# Antibody variants against a Clostridiales DUF2922 protein

A lysine stands where a helix gives way to a loop on the target, a DUF2922 domain-containing protein from a Clostridiales bacterium. The site around it takes in that helix, nearby loops and several strand residues, and the binder is an antibody Fv. All structures here are modelled, and every effect on binding is a computed judgement rather than a measurement.

Target sequence: METRLEMIFKTGAGRKFRLTLDNPRPDLDPSEIQAAMNLIISKNLFAVDGDVTEIDSAHIITTQTEPVEFI

Starting design: VH: QVQLVQSGAEVKKPGASVKVSCKASGYTPIAYPINWVRQAPGQGLEWMGWILVSLGFPNYAQKVQGRVTMTADTSTSTAYMDLRSLRSDDTAVYYCARDREDDYSYYLAVWGQGTTVTVSS VL: DIVMTQTPLSLSVTPGQPASISCKSSQSIVDSSGNTYLYWYLQKPGQPPQLLIYKVSNRYSGVPDRFSGSGSGTDFTLKISRVEAEDVGIYYCMQEYGSPLTFGQGTKVEIK

Co-folded model of the target and the binder:
Amino acid sequence: METRLEMIFKTGAGRKFRLTLDNPRPDLDPSEIQAAMNLIISKNLFAVDGDVTEIDSAHIITTQTEPVEFI
Amino acid sequence: QVQLVQSGAEVKKPGASVKVSCKASGYTPIAYPINWVRQAPGQGLEWMGWILVSLGFPNYAQKVQGRVTMTADTSTSTAYMDLRSLRSDDTAVYYCARDREDDYSYYLAVWGQGTTVTVSS
Amino acid sequence: DIVMTQTPLSLSVTPGQPASISCKSSQSIVDSSGNTYLYWYLQKPGQPPQLLIYKVSNRYSGVPDRFSGSGSGTDFTLKISRVEAEDVGIYYCMQEYGSPLTFGQGTKVEIK
């Protein structure tokens, strides 16, 4: 089972900016994610066209691979 | 008041790895990034990267990418910097640094005491 | 990478006299909202760097008012109106607009 955190931002250029983190902490709560995303905006931690200006959305994506057994 | 306390000095041979710790003490939300900055003897300051401790999300300087891993343990408020495949030009004092709690305007206001890493054959 | 260029690299000052350090960035460090990500640090002998000035002109808590920062665009200046013995060390400008974060080469300030 693999998990991925997807953080999506709006930019001043009208586009979206996406950051992904593999295998985030399993006890990570929404307030921690929001605080980190707000920090990315307020500190301008990523230089993109139009700057990162606001939170769009965030997702925890879970992927699992089930083996198909052949007899 | 936040303080950053780093692990002790290290002496390593070329090709080895070193792991430096940086423990935040005092009251602090751990959302803010911990930056790693090094200084070779008689040289200026070189940024190596930061980690958002709460997420474990690192951002590495390209010059050290592939050789560095930054991790964090939120339960102990400790950040780690692991530098692999050491060369003699990795000899430096390694600092961790962060903003003060609740202050968006101040960057790298709090610095650890530094960890001397010596790489010699 | 944004290159930060300091001049002079070394400065020898008679006590009580002014000092001025220039820092130039190789490109703009101003965001779309007009924030300018320029910082000044002092590293005293045997110590980690300490923050003096944040966002061009704002003195950090406890920094004496003899220190002032100014500038815009790509050209920035740190001034010490009256140098004291405790001001000895290496001064660095730093930008945190772009990745990687980059420092100037440092300006060593000595008392003569």

Numbering runs sequentially along each chain, not by an antibody scheme. Each variant is made from, and compared with, the working design, meaning the best so far.

## CDR-H2 and the light-chain loops

What happens when heavy-chain L55I moves the branch point of a CDR-H2 side chain closer to the backbone?

The variant ranks better and becomes the working design. Leucine rests against the target's M7, L28, I33 and A36, and isoleucine keeps all but I33 in this model. The contacts do not explain the gain, though the new shape may suit this hydrophobic patch.

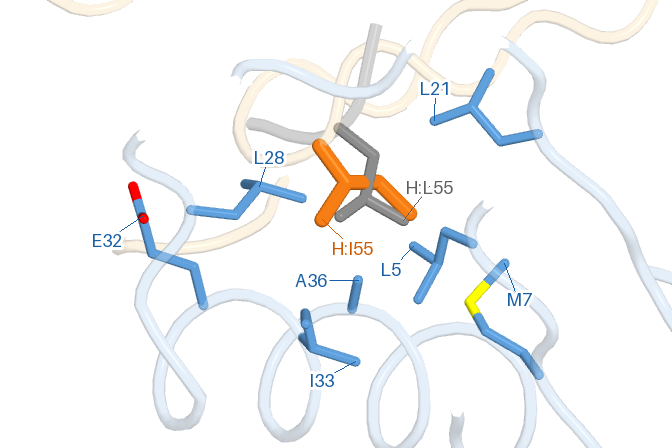
Heavy-chain L55I near target M7, L28, I33 and A36, with the old side chain gray, the new one orange and target residues blue. The close-ups each come from a single predicted structure, whose polar contacts are dashed; a bond that most other predictions lack is treated as absent in the text.

How does light-chain D31E, which lengthens an acid in CDR-L1, fare?

It comes out behind in the prediction. Aspartate lies close to the like charge of target D51, and so does glutamate. The longer side chain adds a hydrogen bond to target N44, and heavy-chain Y107 meets target K43, but light-chain S32 loses a hydrogen bond to D51. That loss may outweigh the gains.

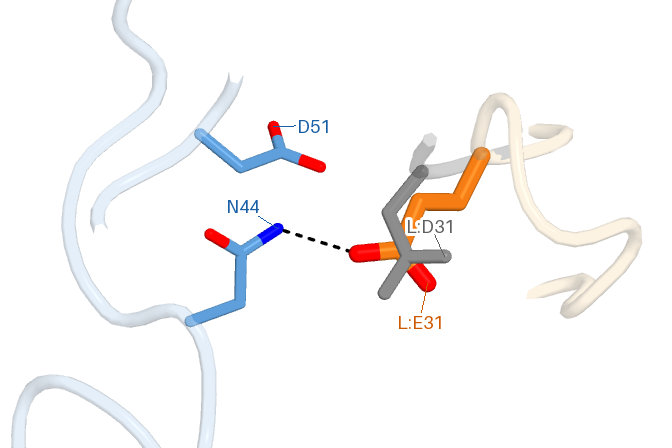
Light-chain D31E beside target N44 and D51.

What follows when heavy-chain F57I trades a CDR-H2 ring for a branched side chain?

The variant ranks far worse. Phenylalanine spans the target's strand residues M7, L19 and L21, whereas isoleucine reaches only L19. Light-chain S32 also loses a hydrogen bond to target D51. Hydrophobicity alone seems insufficient here without the breadth of the ring.

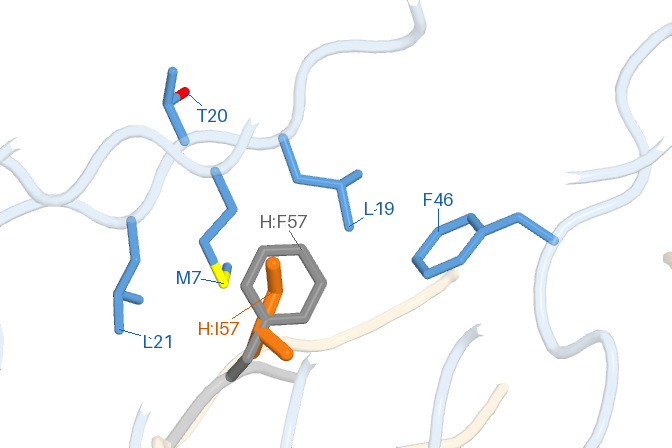
Heavy-chain F57I with target M7, L19, L21 and F46.

What does light-chain G98F do by placing a ring in CDR-L3?

It is expected to reduce affinity. Glycine only grazes target A47, while phenylalanine lies against it, so the added contact does not account for the result. Glycine may allow a loop shape that a bulky residue disfavors.

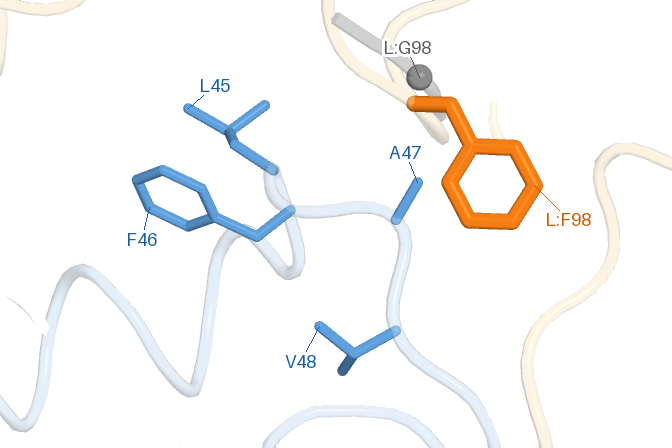
Light-chain G98F next to target L45, F46 and A47.

How does light-chain S33K/L101S, spanning CDR-L1 and CDR-L3, compare?

It scores above the working design, and both mutations are carried forward. Position 33 just brushes target D51 as serine or lysine, and position 101 has no consistent target contact either way. A positive charge might ease repulsion between light-chain D31 and target D51, but the contacts show no cause, and neither mutation can be credited alone.

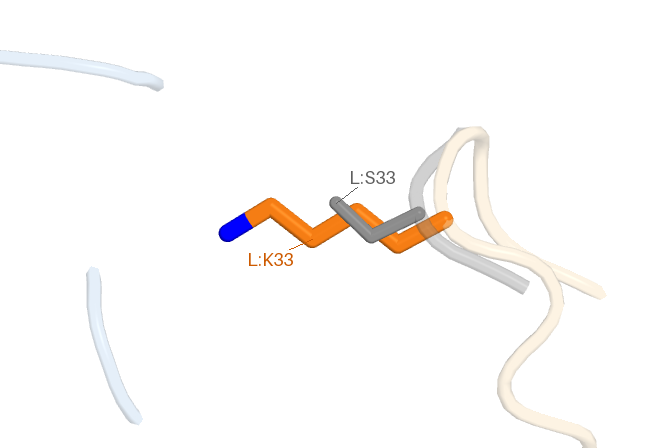
Light-chain S33K, with no target residue near enough to draw.

What comes of combining heavy-chain F57L with light-chain D31H?

The pair ranks worse. Leucine retains target L21 and F46 but gives up M7 and L19. Histidine replaces the charge repulsion with a hydrogen bond to target D51 and also touches N44. Meanwhile, light-chain S32 loses its backbone hydrogen bond to D51, and light-chain Y97 leaves target A47. The missing ring is a plausible cause, although the two effects cannot be separated.

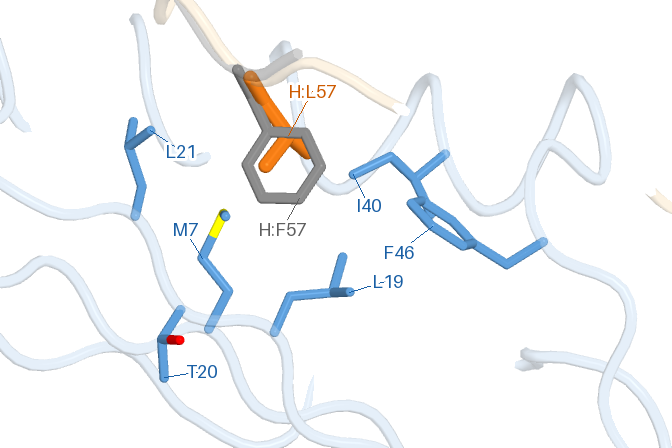
Heavy-chain F57L among target M7, L19, L21 and F46.

## Backbone contacts and the periphery

What is the effect of heavy-chain S54A, which removes a CDR-H2 hydroxyl?

The prediction is essentially unchanged, and serine stays. Both residues make a backbone hydrogen bond to target R25, which suggests that the hydroxyl is dispensable. A new hydrogen bond from light-chain Y37 to target N44 brings no evident advantage.

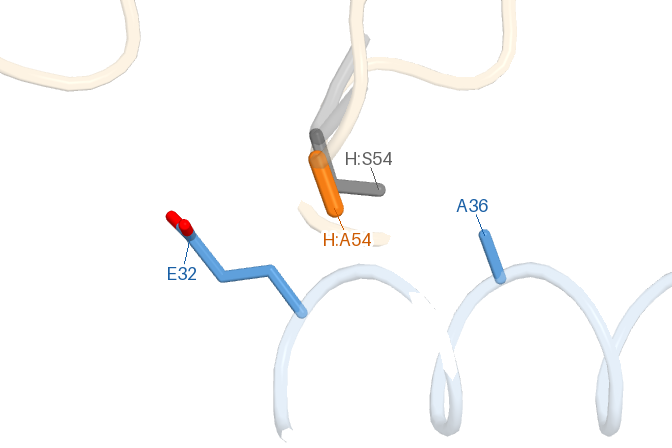
Heavy-chain S54A near target E32 and A36.

Where does light-chain S32N rank, with an amide replacing a CDR-L1 hydroxyl?

It ranks about level and is not adopted. The backbone hydrogen bond to target D51 survives, while serine's additional hydrogen bond gives way to simple packing against that residue. The exchange appears roughly even.

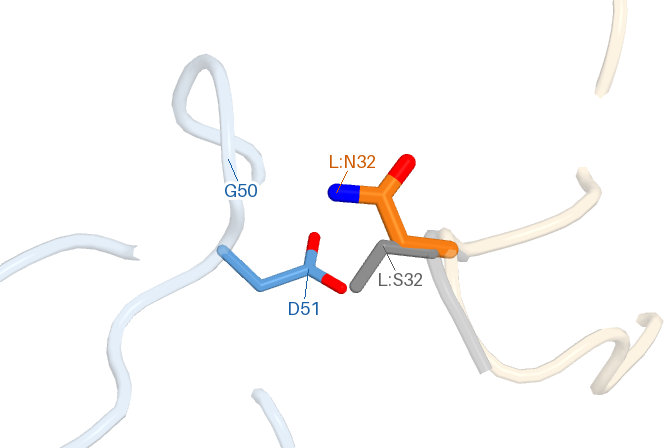
Light-chain S32N beside target G50 and D51.

How does the design respond to light-chain S99Y in CDR-L3?

The variant scores below the working design. Serine has no regular partner on the target, whereas tyrosine reaches L45. That contact leaves the decline unexplained, though the loop may accommodate a large ring poorly.

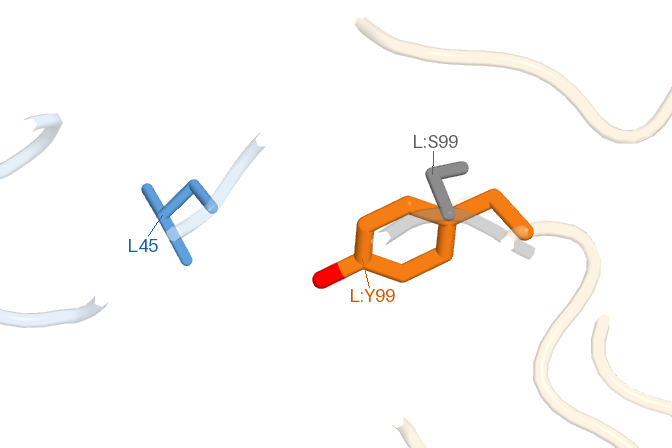
Light-chain S99Y with target L45.

What about light-chain Y60F, which takes the hydroxyl off a CDR-L2 ring?

It scores about the same, and tyrosine is retained. Neither residue engages the target consistently, so the hydroxyl probably has little role at the interface.

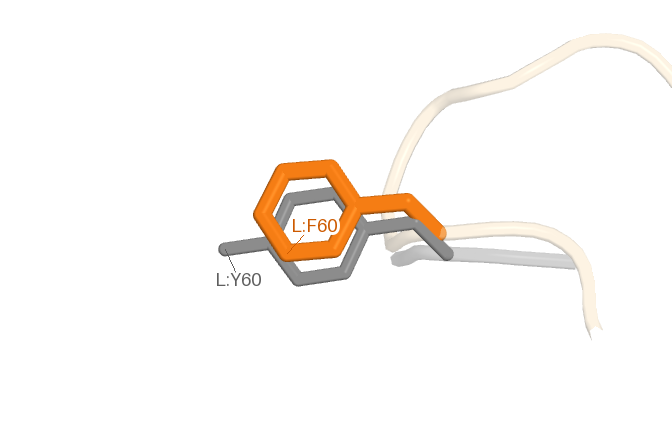
Light-chain Y60F, with no target residue within drawing range.

## The target's helix, strands and adjoining loop

What results from heavy-chain G56W/D99Y, which puts aromatics in CDR-H2 and CDR-H3?

The combination is expected to reduce affinity. Glycine skims target L21, while tryptophan leans on R25. Tyrosine still touches target K43, the lysine at the helix end, but cannot reproduce aspartate's salt bridge to it. The light chain gains hydrogen bonds to target N44, L45 and D51 without rescuing the variant. Losing the charge pair may be the cost, but so may replacing the glycine.

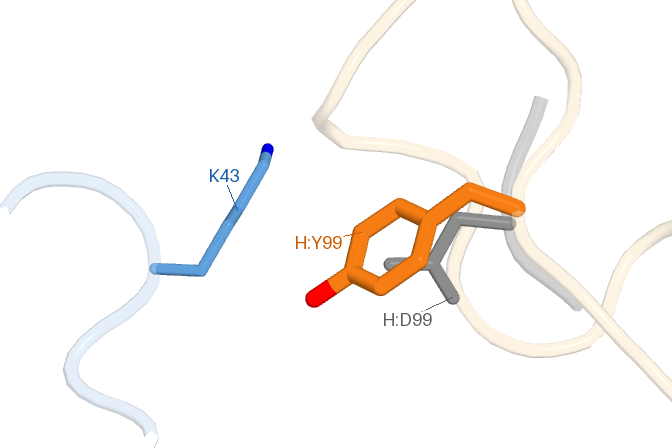
Heavy-chain D99Y beside target K43.

How does heavy-chain F57K fare, with lysine facing the target's strands?

It comes out far behind in the prediction. Phenylalanine contacts target M7, L19, L21 and F46, but the variant cannot be placed reliably on the target, so its contacts are unknown. Burying a charge among those nonpolar side chains would likely be costly.

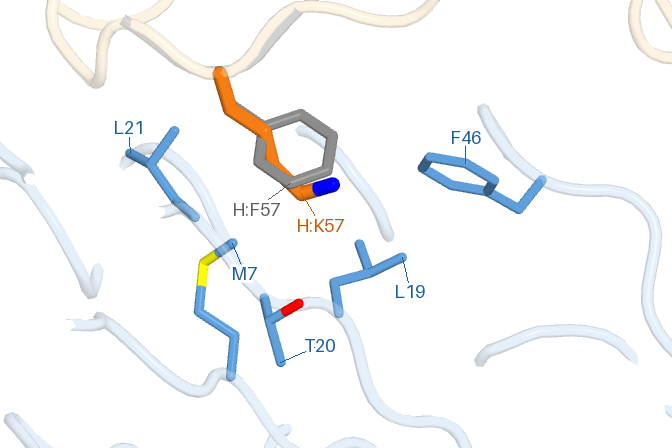
Heavy-chain F57K overlaid on the earlier design's pose, with target M7, L19, L21 and F46.

What happens when heavy-chain F57Q accompanies light-chain Y97F in CDR-L3?

This variant scores far below the working design. Beforehand, F57 covers its hydrophobic patch and Y97 touches target A47; afterward, the modelled arrangement is too uncertain to read. A polar amide in place of the F57 ring fits the other losses at that position, but Y97F may contribute.

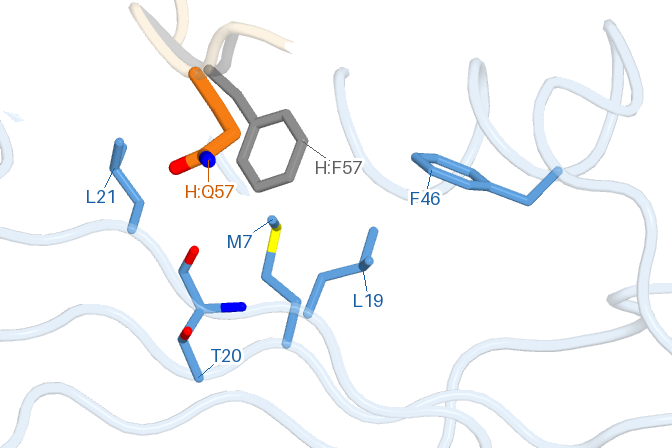
Heavy-chain F57Q superimposed on the earlier design's pose, near target M7, L19, L21 and F46.

How does light-chain S99F compare, offering CDR-L3 a ring without a hydroxyl?

It ranks worse. Neither serine nor phenylalanine holds a stable target contact, so the contacts supply no reason. Together with S99Y, the result suggests that aromatic bulk is unwelcome here.

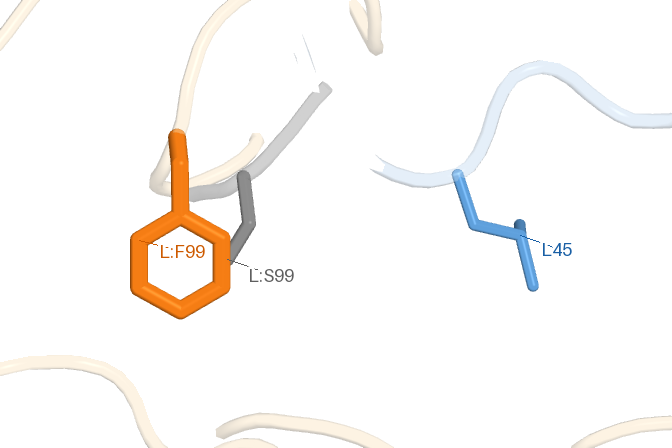
Light-chain S99F near target L45.

What does heavy-chain I55M do, with a longer, unbranched side chain in CDR-H2?

It falls behind in the prediction. Both residues contact target M7, L28 and A36, and methionine exchanges E32 for I33. Elsewhere, heavy-chain A31 meets target A35, and light-chain Y97 gains contacts with target N44 and D51. Since isoleucine outranks both leucine and methionine, its more constrained, beta-branched shape may matter more than reach.

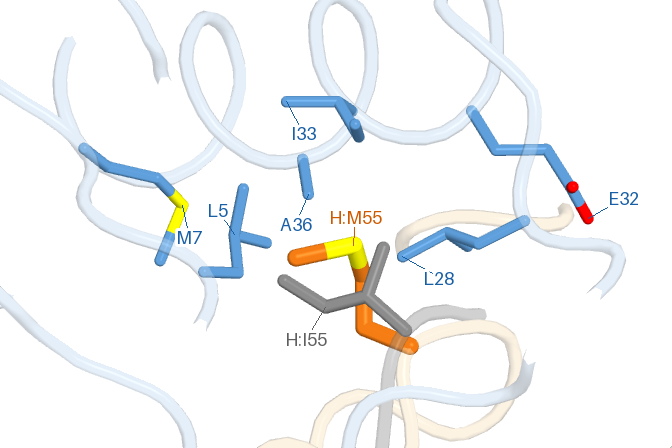
Heavy-chain I55M among target M7, L28, E32, I33 and A36.

What follows when heavy-chain P33L replaces a proline in CDR-H1?

The mutation is expected to enhance affinity and joins the working design. Proline touches target L39, while leucine bridges L39 and L45. Nearby, heavy-chain I30 gains contact with target E32 and A35, and heavy-chain A31 with A35. Leucine probably extends the hydrophobic contact while letting the loop settle along the helix.

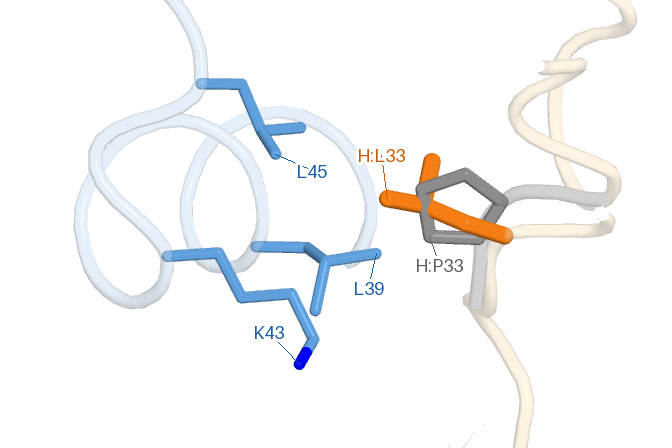
Heavy-chain P33L with target L39, K43 and L45.

## The whole interface

The best design overall carries heavy-chain P33L/L55I and light-chain S33K/L101S, and it ranks far better than the start in the prediction.

Final design: VH: QVQLVQSGAEVKKPGASVKVSCKASGYTPIAYLINWVRQAPGQGLEWMGWILVSIGFPNYAQKVQGRVTMTADTSTSTAYMDLRSLRSDDTAVYYCARDREDDYSYYLAVWGQGTTVTVSS VL: DIVMTQTPLSLSVTPGQPASISCKSSQSIVDSKGNTYLYWYLQKPGQPPQLLIYKVSNRYSGVPDRFSGSGSGTDFTLKISRVEAEDVGIYYCMQEYGSPSTFGQGTKVEIK

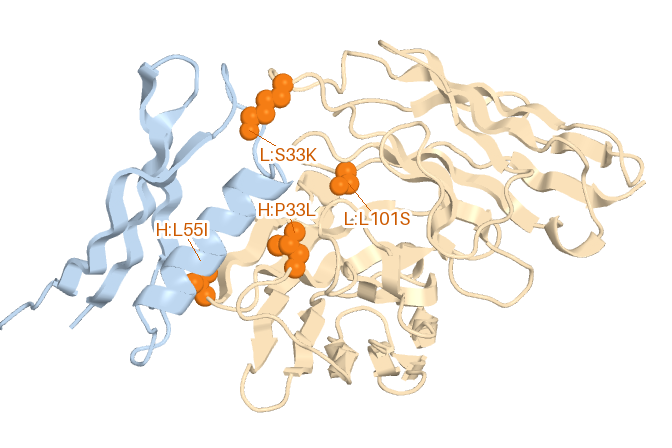
The final complex, with the target pale blue, the binder pale orange and side chains that differ from the start as orange spheres.

The predictions favor a hydrophobic heavy-chain core with specific shapes: aromatic F57 over target M7, L19, L21 and F46; beta-branched I55 against M7, L28, I33 and A36; and L33 across target L39 and L45. Heavy-chain W50 and L52, never varied, complete this surface.

Around that core, the favored design meets target K43 with a salt bridge from acidic heavy-chain D99 and a backbone hydrogen bond from heavy-chain Y104. Light-chain S32 hydrogen-bonds to target D51 and can be asparagine, while heavy-chain S54 can be alanine. Light-chain K33 and S101 are supported only as a pair.

Above all, the predictions disfavor aliphatic, polar or charged replacements for heavy-chain F57. They also argue against methionine at heavy-chain 55, glutamate at light-chain 31, and aromatic rings at light-chain 98 or 99, even where these add a contact.